Designing a minibinder against a Cytophagales acyl-CoA thioester hydrolase

Target sequence: MEPYKQHFQVIWADLDPNAHMRHTAYNDYAAQVRVGLFDELGLPLKDLVASGYGPVLFHEDTTFKREVFMNEHITVDCAALSFRKDLKVWKFRQQIWKADESLACTVIATGAFMSLKERKVVVPPQQIIDMLERIPKTGDFHWLEK

Starting binder: HHSLSEEDEEVIEEAEEEFWEQMDKIFARIEEVVKNEDLDDEEVQRELFRLFMQMDRLFQEFFRALGLN

Computed backbone of the complex, before any changes:
């Protein structure tokens, strides 16, 4: 199965003073694609929040390989690298590709869902678990140990 | 098993208090966005996205302050 992808054109607001895409912009695009994936699978942020939940991120491991410039087209993907067996914790691998298909950046994002009412990270309800299980896995997918 | 000293416990308690103080402000803003009938769906999605990005930064700062990753 193919990873979820979203296409963007980089704008000048994404650039640092040296006219390269700023490092935080890579993570912002990655976050947007994660939320877009949930939406594609039937759980847009507004519906997640209305049901009392929201995604939170604990850690990002970002590897920058190539610079991105104004008006370039990029493709940002998202696939499941690992889950904890109870689906409480997820790790996504997200790769950011330039138009020539070269790799600009890899983000490994580790997170979970928070109960907005209980104000804590939880094993998510079945609806969210079902959504997470539909996310395509990487070829090197592995289960997180407890 | 005493992996934490009394000083470490106080630092953790202060970090938790600061974290939840800031989180409570974000929760209040989320409620404001959801209840605001003047926002269309795209505006709600954008504002919620921004608020969850702030929440992500707070979580990462909190874990960094505790030495967890």
């Amino acid at each position: 199965m193919e990873p979820y992808k979203q296409h963007f054109q980089v704008i000048w607001a994404d650039l640092d003073p040296n006219a390269h895409m700023r490092h935080t912009a890579y993570n912002d695009y990655a976050a947007q694609v994660r939320v877009g994936l949930f939406d594609e699978l039937g759980l847009p942020l507004k519906d997640l929040v209305a049901s009392g939940y929201g995604p939170v991120l604990f850690h990002e491991d970002t590897t920058f390989k190539r610079e991105v410039f104004m008006n370039e087209h990029i493709t940002v993907d998202c696939a499941a690298l690992s889950f904890r067996k109870d689906l409480k914790v997820w790790k996504f691998r997200q790769q950011i590709w330039k138009a020539d298909e070269s790799l600009a950046c890899t983000v490994i994002a580790t997170g979970a869902f928070m109960s907005l009412k209980e104000r804590k990270v939880v094993v998510p309800p079945q609806q969210i678990i079902d959504m997470l299980e539909r996310i395509p896995k990487t070829g090197d997918f592995h289960w997180l140990e407890k | 098993h005493h992996s934490l000293s009394e000083e470490d416990e106080e630092v953790i308690e202060e970090a938790e208090e600061e974290f939840w103080e800031q989180m409570d402000k974000i929760f209040a803003r989320i409620e404001e966005v959801v209840k605001n009938e003047d926002l269309d769906d795209e505006e709600v999605q954008r504002e919620l996205f921004r608020l969850f990005m702030q929440m992500d930064r707070l979580f990462q700062e909190f874990f960094r302050a505790l030495g967890l990753n």

Every structure and effect described here is a computed prediction, not a measurement.

Problem 1. The binder's Phe52 nestles among target Leu45, Val49, Gly54, Pro55 and Leu116. What does F52L do?

Solution. Predicted affinity is much lower, so the starting design remains the incumbent. Leucine reaches only target Leu45 and Pro55, and is probably too small to fill this hydrophobic hollow.

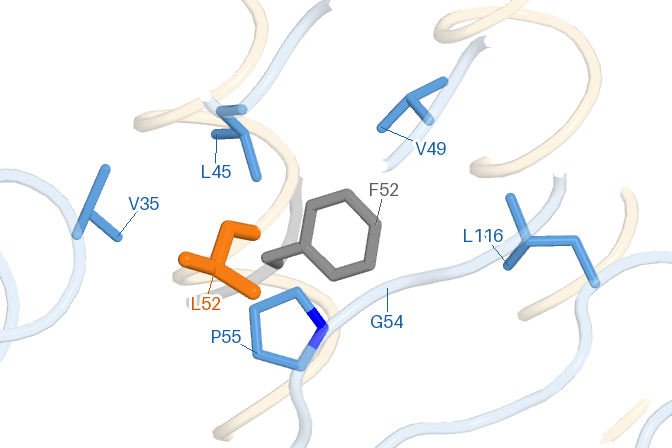
F52L (old side chain gray, new orange), with target residues including Leu45, Val49, Pro55 and Leu116 in blue. Each close-up shows one of several predicted models, with close polar atoms joined by dashes; the text goes by what most predictions agree on, which may be fewer bonds.

Problem 2. Binder Phe49 lies against target Ala31, Gln32 and Val35. How does F49R fare?

Solution. It lowers predicted affinity and is dropped. Arginine keeps target Gln32 and Val35 but loses Ala31, and its charge likely suits this largely nonpolar helix face poorly.

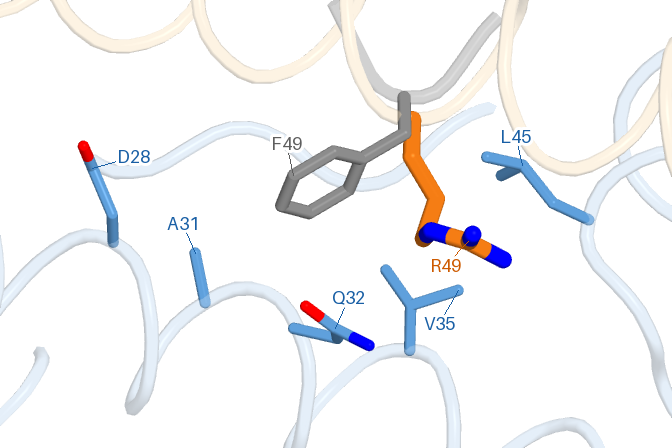
F49R beside target Ala31, Gln32 and Val35.

Problem 3. Binder Leu48 touches target Leu45, Lys46 and Val49. What follows from L48Q?

Solution. Predicted affinity is lower, and the incumbent stays. Glutamine loses target Lys46 and sets a polar amide against Leu45 and Val49, which presumably prefer hydrocarbon.

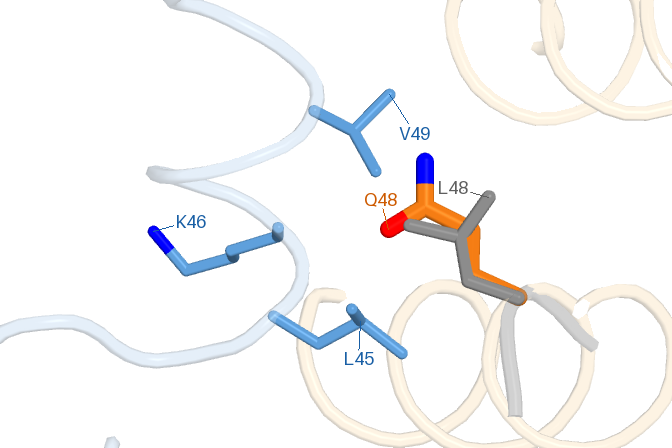
L48Q with target Leu45, Lys46 and Val49.

Problem 4. Binder Gln45 hydrogen-bonds to the backbone of target Leu45 and Lys46, and binder Phe52 fills its hollow. Binder Phe59 meets target Val56, Phe58, Met114 and Val121, sharing Phe58 with binder Phe63. What do Q45W, F52I, F59S and F63M do together?

Solution. The set is rejected, with lower predicted affinity. Tryptophan trades the hydrogen bonds for contact with target Gln32, isoleucine reaches only Leu45 and Pro55, serine hardly meets the target, and methionine retains Phe58. Lost aromatic contact may matter, but no substitution is isolated.

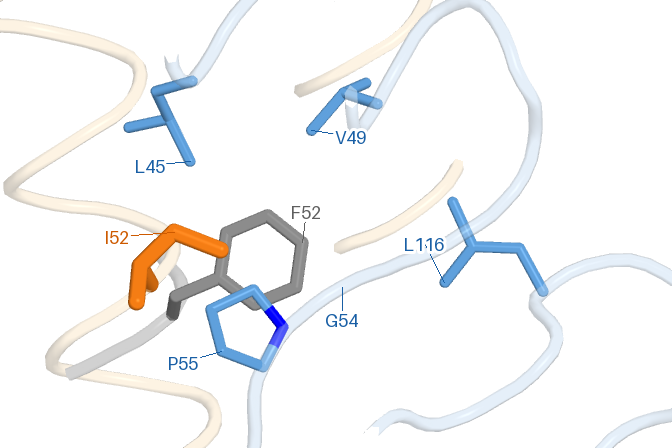
F52I among target Leu45, Val49, Pro55 and Leu116.

Problem 5. Binder Phe27 contacts target Met114, Leu116 and Arg119. The binder's Phe49 and Phe63 sit as before, and its loop residue Asn69 has no steady partner. What comes of F27I, F49M, F63S and N69R?

Solution. Predicted affinity falls, and none is kept. Isoleucine loses target Met114, serine loses Phe58, methionine adds Leu45, and arginine stays free. Removing three rings plausibly costs more than the new contacts repay.

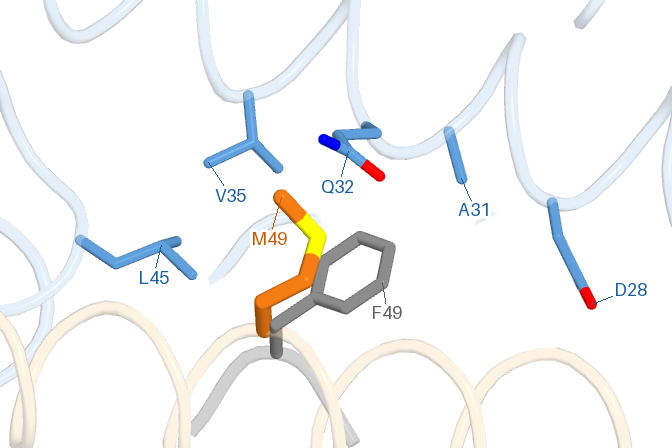
F49M near target Ala31, Gln32, Val35 and Leu45.

Problem 6. Binder Phe49 still covers target Ala31, Gln32 and Val35. What about F49K?

Solution. With much lower predicted affinity, it is discarded. Lysine touches target Val35 and Leu45, and binder Gln45 loses a hydrogen bond. As with arginine, partly burying a charge is the likely cost.

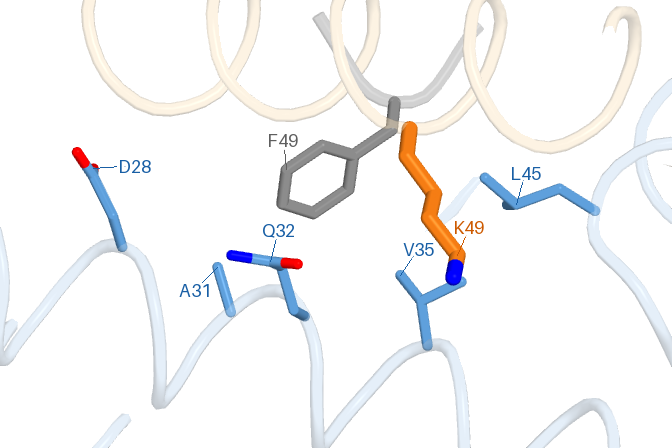
F49K near target Ala31, Gln32, Val35 and Leu45.

Problem 7. Val34, on the binder's first helix, only grazes target Val49. What does V34M do?

Solution. Predicted affinity is higher, making this the incumbent. Methionine rests on target Val49 and Ala50, its length apparently bridging a gap that valine cannot.

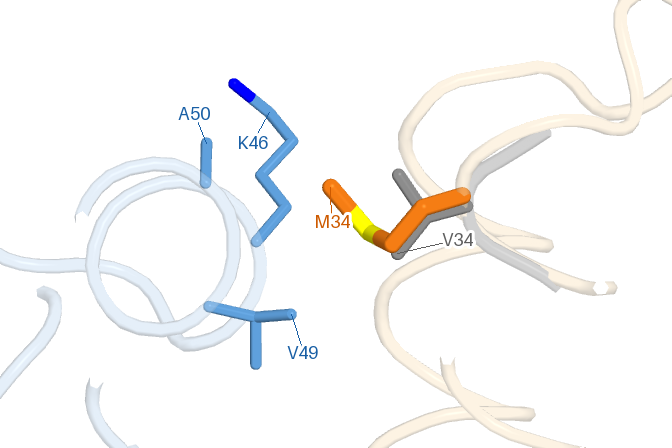
V34M with target Lys46, Val49 and Ala50.

Problem 8. Binder Gln45 makes its backbone hydrogen bonds, and binder Met53 touches target Asp28 and Ala31. The binder's Gln60 skims the target strand from Leu57 to Glu60, where binder Phe63 meets Phe58. How do Q45N, M53R, Q60M and F63Y fare?

Solution. All four are carried forward, as predicted affinity rises. Arginine forms salt bridges with target Asp28 and Glu60, despite nearby Arg34, and methionine lies along the strand. Asparagine keeps the bond to target Lys46, and tyrosine keeps Phe58. Charge pairing and closer packing may both help, but this step cannot apportion credit.

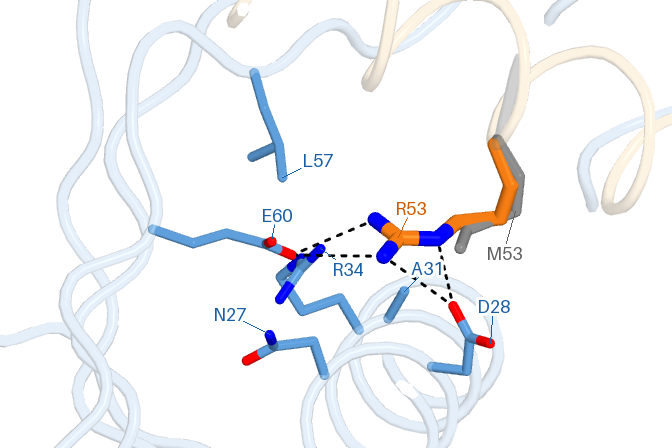
M53R with target Asp28, Ala31, Arg34 and Glu60.

Problem 9. Glu9, early in the binder's first helix, has no lasting target contact. What does E9P do?

Solution. Predicted affinity is about the same, and the incumbent stands. Proline makes no contact either, so any helix distortion probably stays away from the interface.

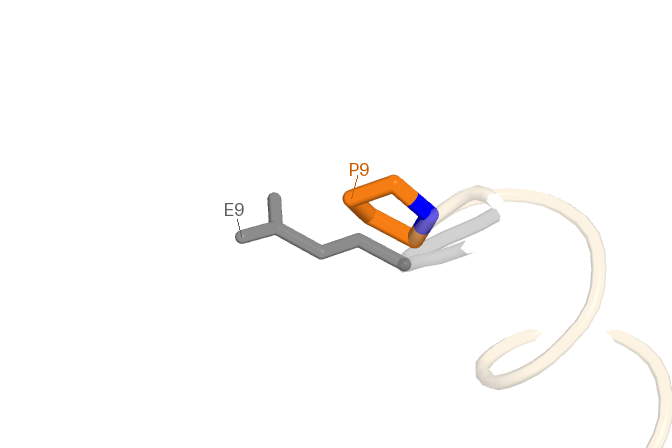
E9P, with no target residue close enough to draw.

Problem 10. Binder Ser3 lies off the interface, and binder Asp24 forms a salt bridge with target Arg119. The binder's Phe27 and Met60 hold the contacts described above. What follows from S3A, D24T, F27L and M60L?

Solution. Little changes in predicted affinity, and none is adopted. Alanine stays free, threonine hydrogen-bonds to target Arg119, and binder Leu27 touches only that arginine. Binder Leu60 still covers the strand, while binder Arg57 pairs with target Asp28. Gains may offset losses.

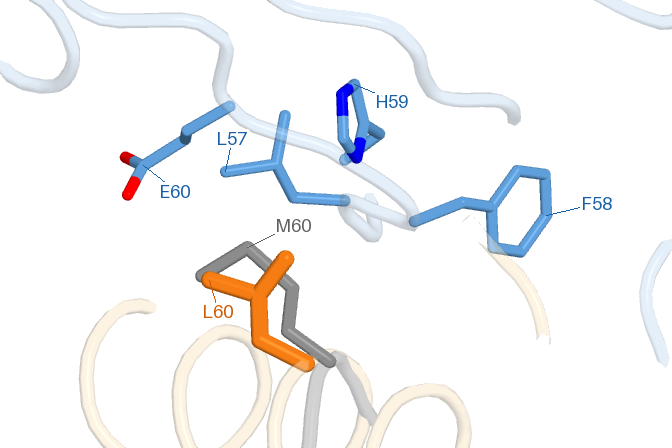
M60L along target Leu57, Phe58, His59 and Glu60.

Problem 11. Binder Phe27 touches target Met114, Leu116 and Arg119. What does F27L do alone?

Solution. Predicted affinity holds level, and phenylalanine stays. Leucine merely brushes target Leu116 and Arg119, suggesting that this ring contributes little.

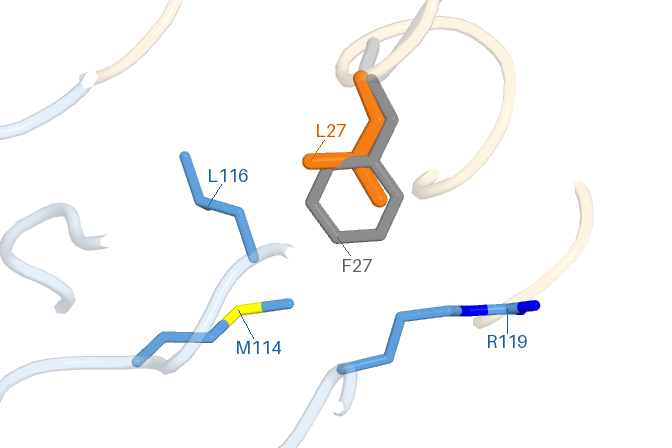
F27L beside target Met114, Leu116 and Arg119.

Problem 12. In the binder, Phe27 sits as before, Asn45 bonds to the target backbone, Arg53 makes its salt bridges, and Phe62 has no steady partner. What do F27L, N45Q, R53M and F62L do?

Solution. The incumbent remains, with predicted affinity essentially unchanged. Binder Leu27 loses target Met114, and binder Leu62 stays free. Methionine gives up the salt bridges, while glutamine regains the bond to target Leu45. The bridges seem either dispensable or compensated.

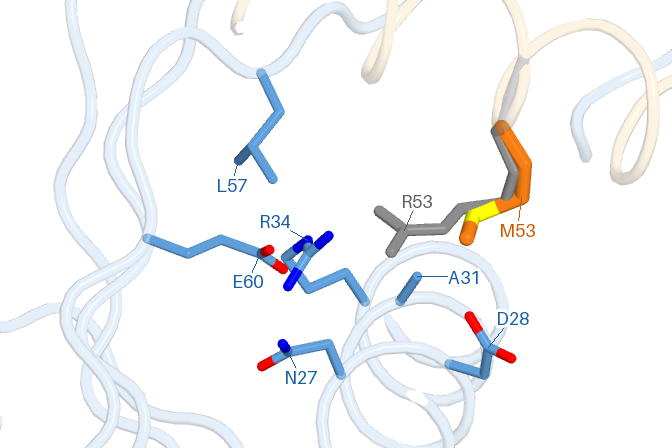
R53M with target Asp28, Ala31 and Glu60.

Problem 13. Binder Phe49 faces target Ala31, Gln32 and Val35. How does F49W fare?

Solution. Predicted affinity is similar, so it is not retained. Tryptophan covers the same residues, while polar contacts shift elsewhere. This patch appears to accept either aromatic side chain.

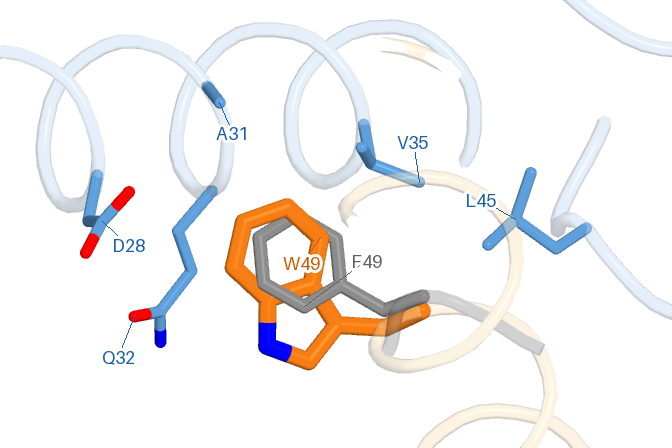
F49W against target Ala31, Gln32 and Val35.

Problem 14. Binder Met34 and Leu48 share target Val49, binder Phe27 adjoins target Leu116, and binder Arg53 pairs with target Asp28 and Glu60. What comes of F27W, M34I, L48I and R53L?

Solution. Predicted affinity is far lower, and the set is dropped. Tryptophan shifts toward target Val49 and Tyr53, and binder Ile34 keeps only target Ala50. In the binder, Ile48 retains its partners, Leu53 scarcely makes contact, and Asp41 and Asn45 lose their polar links to target Lys46. The bulky ring may disturb neighboring packing, though the cause is not isolated.

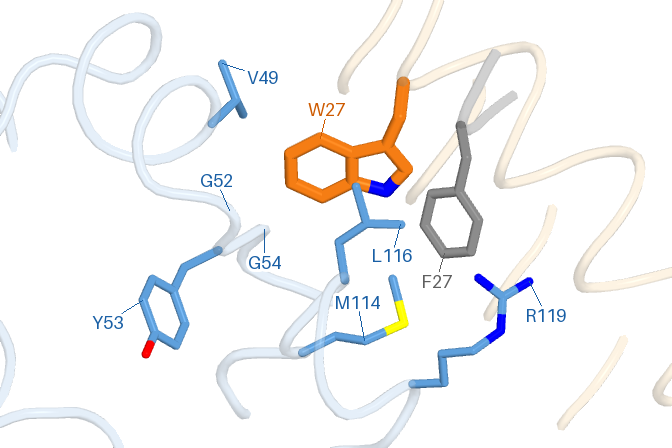
F27W with target Val49, Gly52, Tyr53, Gly54 and Leu116.

Problem 15. Met23, on the binder's first helix, touches target Met114. What does M23Y do?

Solution. Higher predicted affinity makes this the incumbent. Tyrosine keeps target Met114, adds Arg119 and hydrogen-bonds to the backbone of Leu116. A ring tipped with a hydroxyl likely suits this mix of nonpolar surface and exposed backbone.

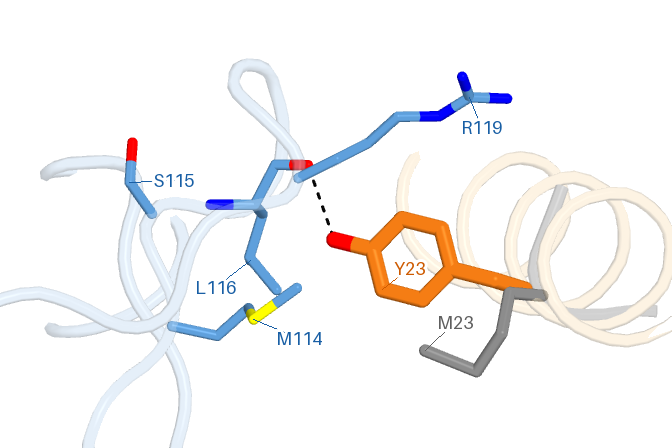
M23Y with target Met114, Ser115, Leu116 and Arg119.

Problem 16. Binder Phe27 now touches target Leu116 and Lys117. The binder's Asp41, Val44 and Leu48 all engage target Lys46, the aspartate through a salt bridge. How do F27D, D41N, V44R and L48Y fare?

Solution. Predicted affinity drops steeply, and all are rejected. The first three new residues have no stable target contact, and tyrosine touches only target Leu45. Losing the grip on target Lys46, with a positive charge introduced nearby, is a plausible cause.

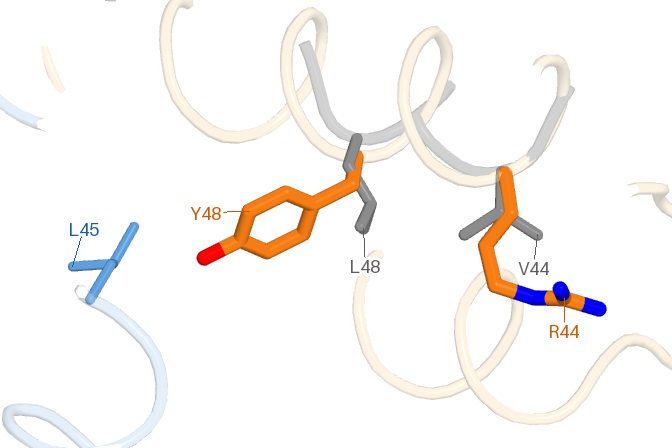
L48Y and V44R with target Leu45, the old binder laid onto the new pose.

Problem 17. With binder Tyr23 present, binder Phe27 rests against target Leu116 and Lys117. What does F27L do here?

Solution. Predicted affinity barely moves, and the incumbent stays. Leucine keeps only target Leu116, again suggesting that the ring is optional.

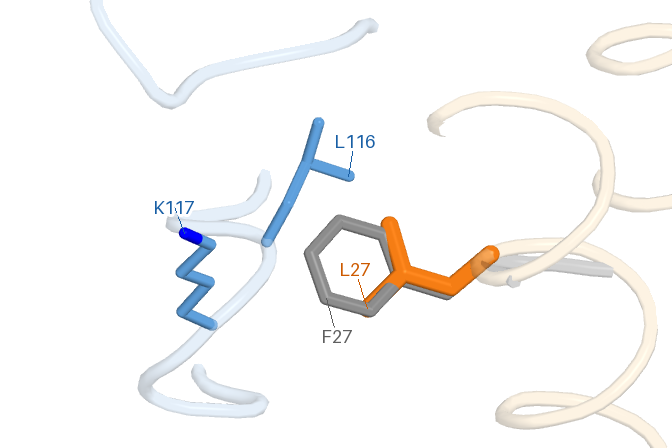
F27L beside target Leu116 and Lys117.

Problem 18. Binder Arg53 bridges target Asp28 and Glu60 and touches Ala31. What does R53M do alone?

Solution. Arginine stays, as predicted affinity is about equal. Methionine touches only target Asp28. Repulsion from target Arg34 and the cost of shedding water may cancel what the salt bridges offer.

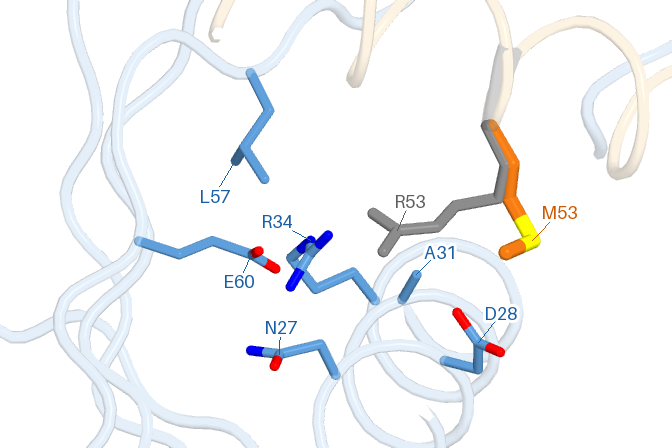
R53M near target Asp28, Arg34 and Glu60.

Problem 19. Binder Met60 lies along target Leu57 to Glu60. What follows from M60N?

Solution. Predicted affinity is much the same, and methionine is kept. Asparagine only grazes target Phe58, so the contacts do not explain this tolerance.

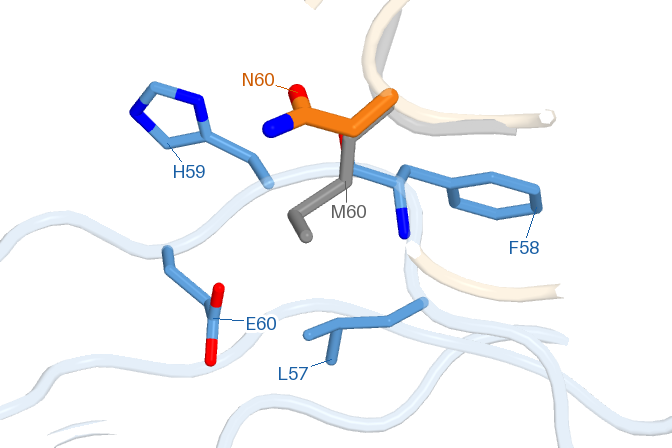
M60N along target Leu57, Phe58, His59 and Glu60.

The best design carries M23Y, V34M, Q45N, M53R, Q60M and F63Y, with a confidently modelled interface and much higher predicted affinity than the start.

Final binder: HHSLSEEDEEVIEEAEEEFWEQYDKIFARIEEVMKNEDLDDEEVNRELFRLFRQMDRLFMEFYRALGLN

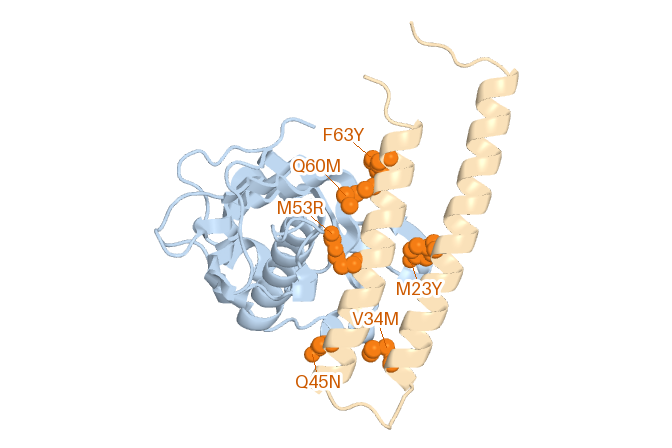
The final complex, target pale blue and binder pale orange, with side chains that differ from the start as orange spheres.

The predictions favor a hydrophobic core on the binder's second helix: Phe52 in the hollow between target Leu45 and Leu116, an aromatic residue at binder position 49, and binder Leu48 against target Leu45, Lys46 and Val49. On the first helix, they favor the reach of Met34 and the ring and hydrogen bond of Tyr23.

Around this core, binder Asp41 and Asn45 hold target Lys46, binder Asp56 bonds to the backbone of target Leu57, and binder Phe59 and Tyr63 meet target Phe58, though none is tested alone. Binder positions 27, 53 and 60 tolerate some substitutions despite their contacts. The predictions disfavor shrinking binder Phe52, placing a positive charge at 49 or making 48 polar, and, less certainly, stripping the contacts around target Lys46.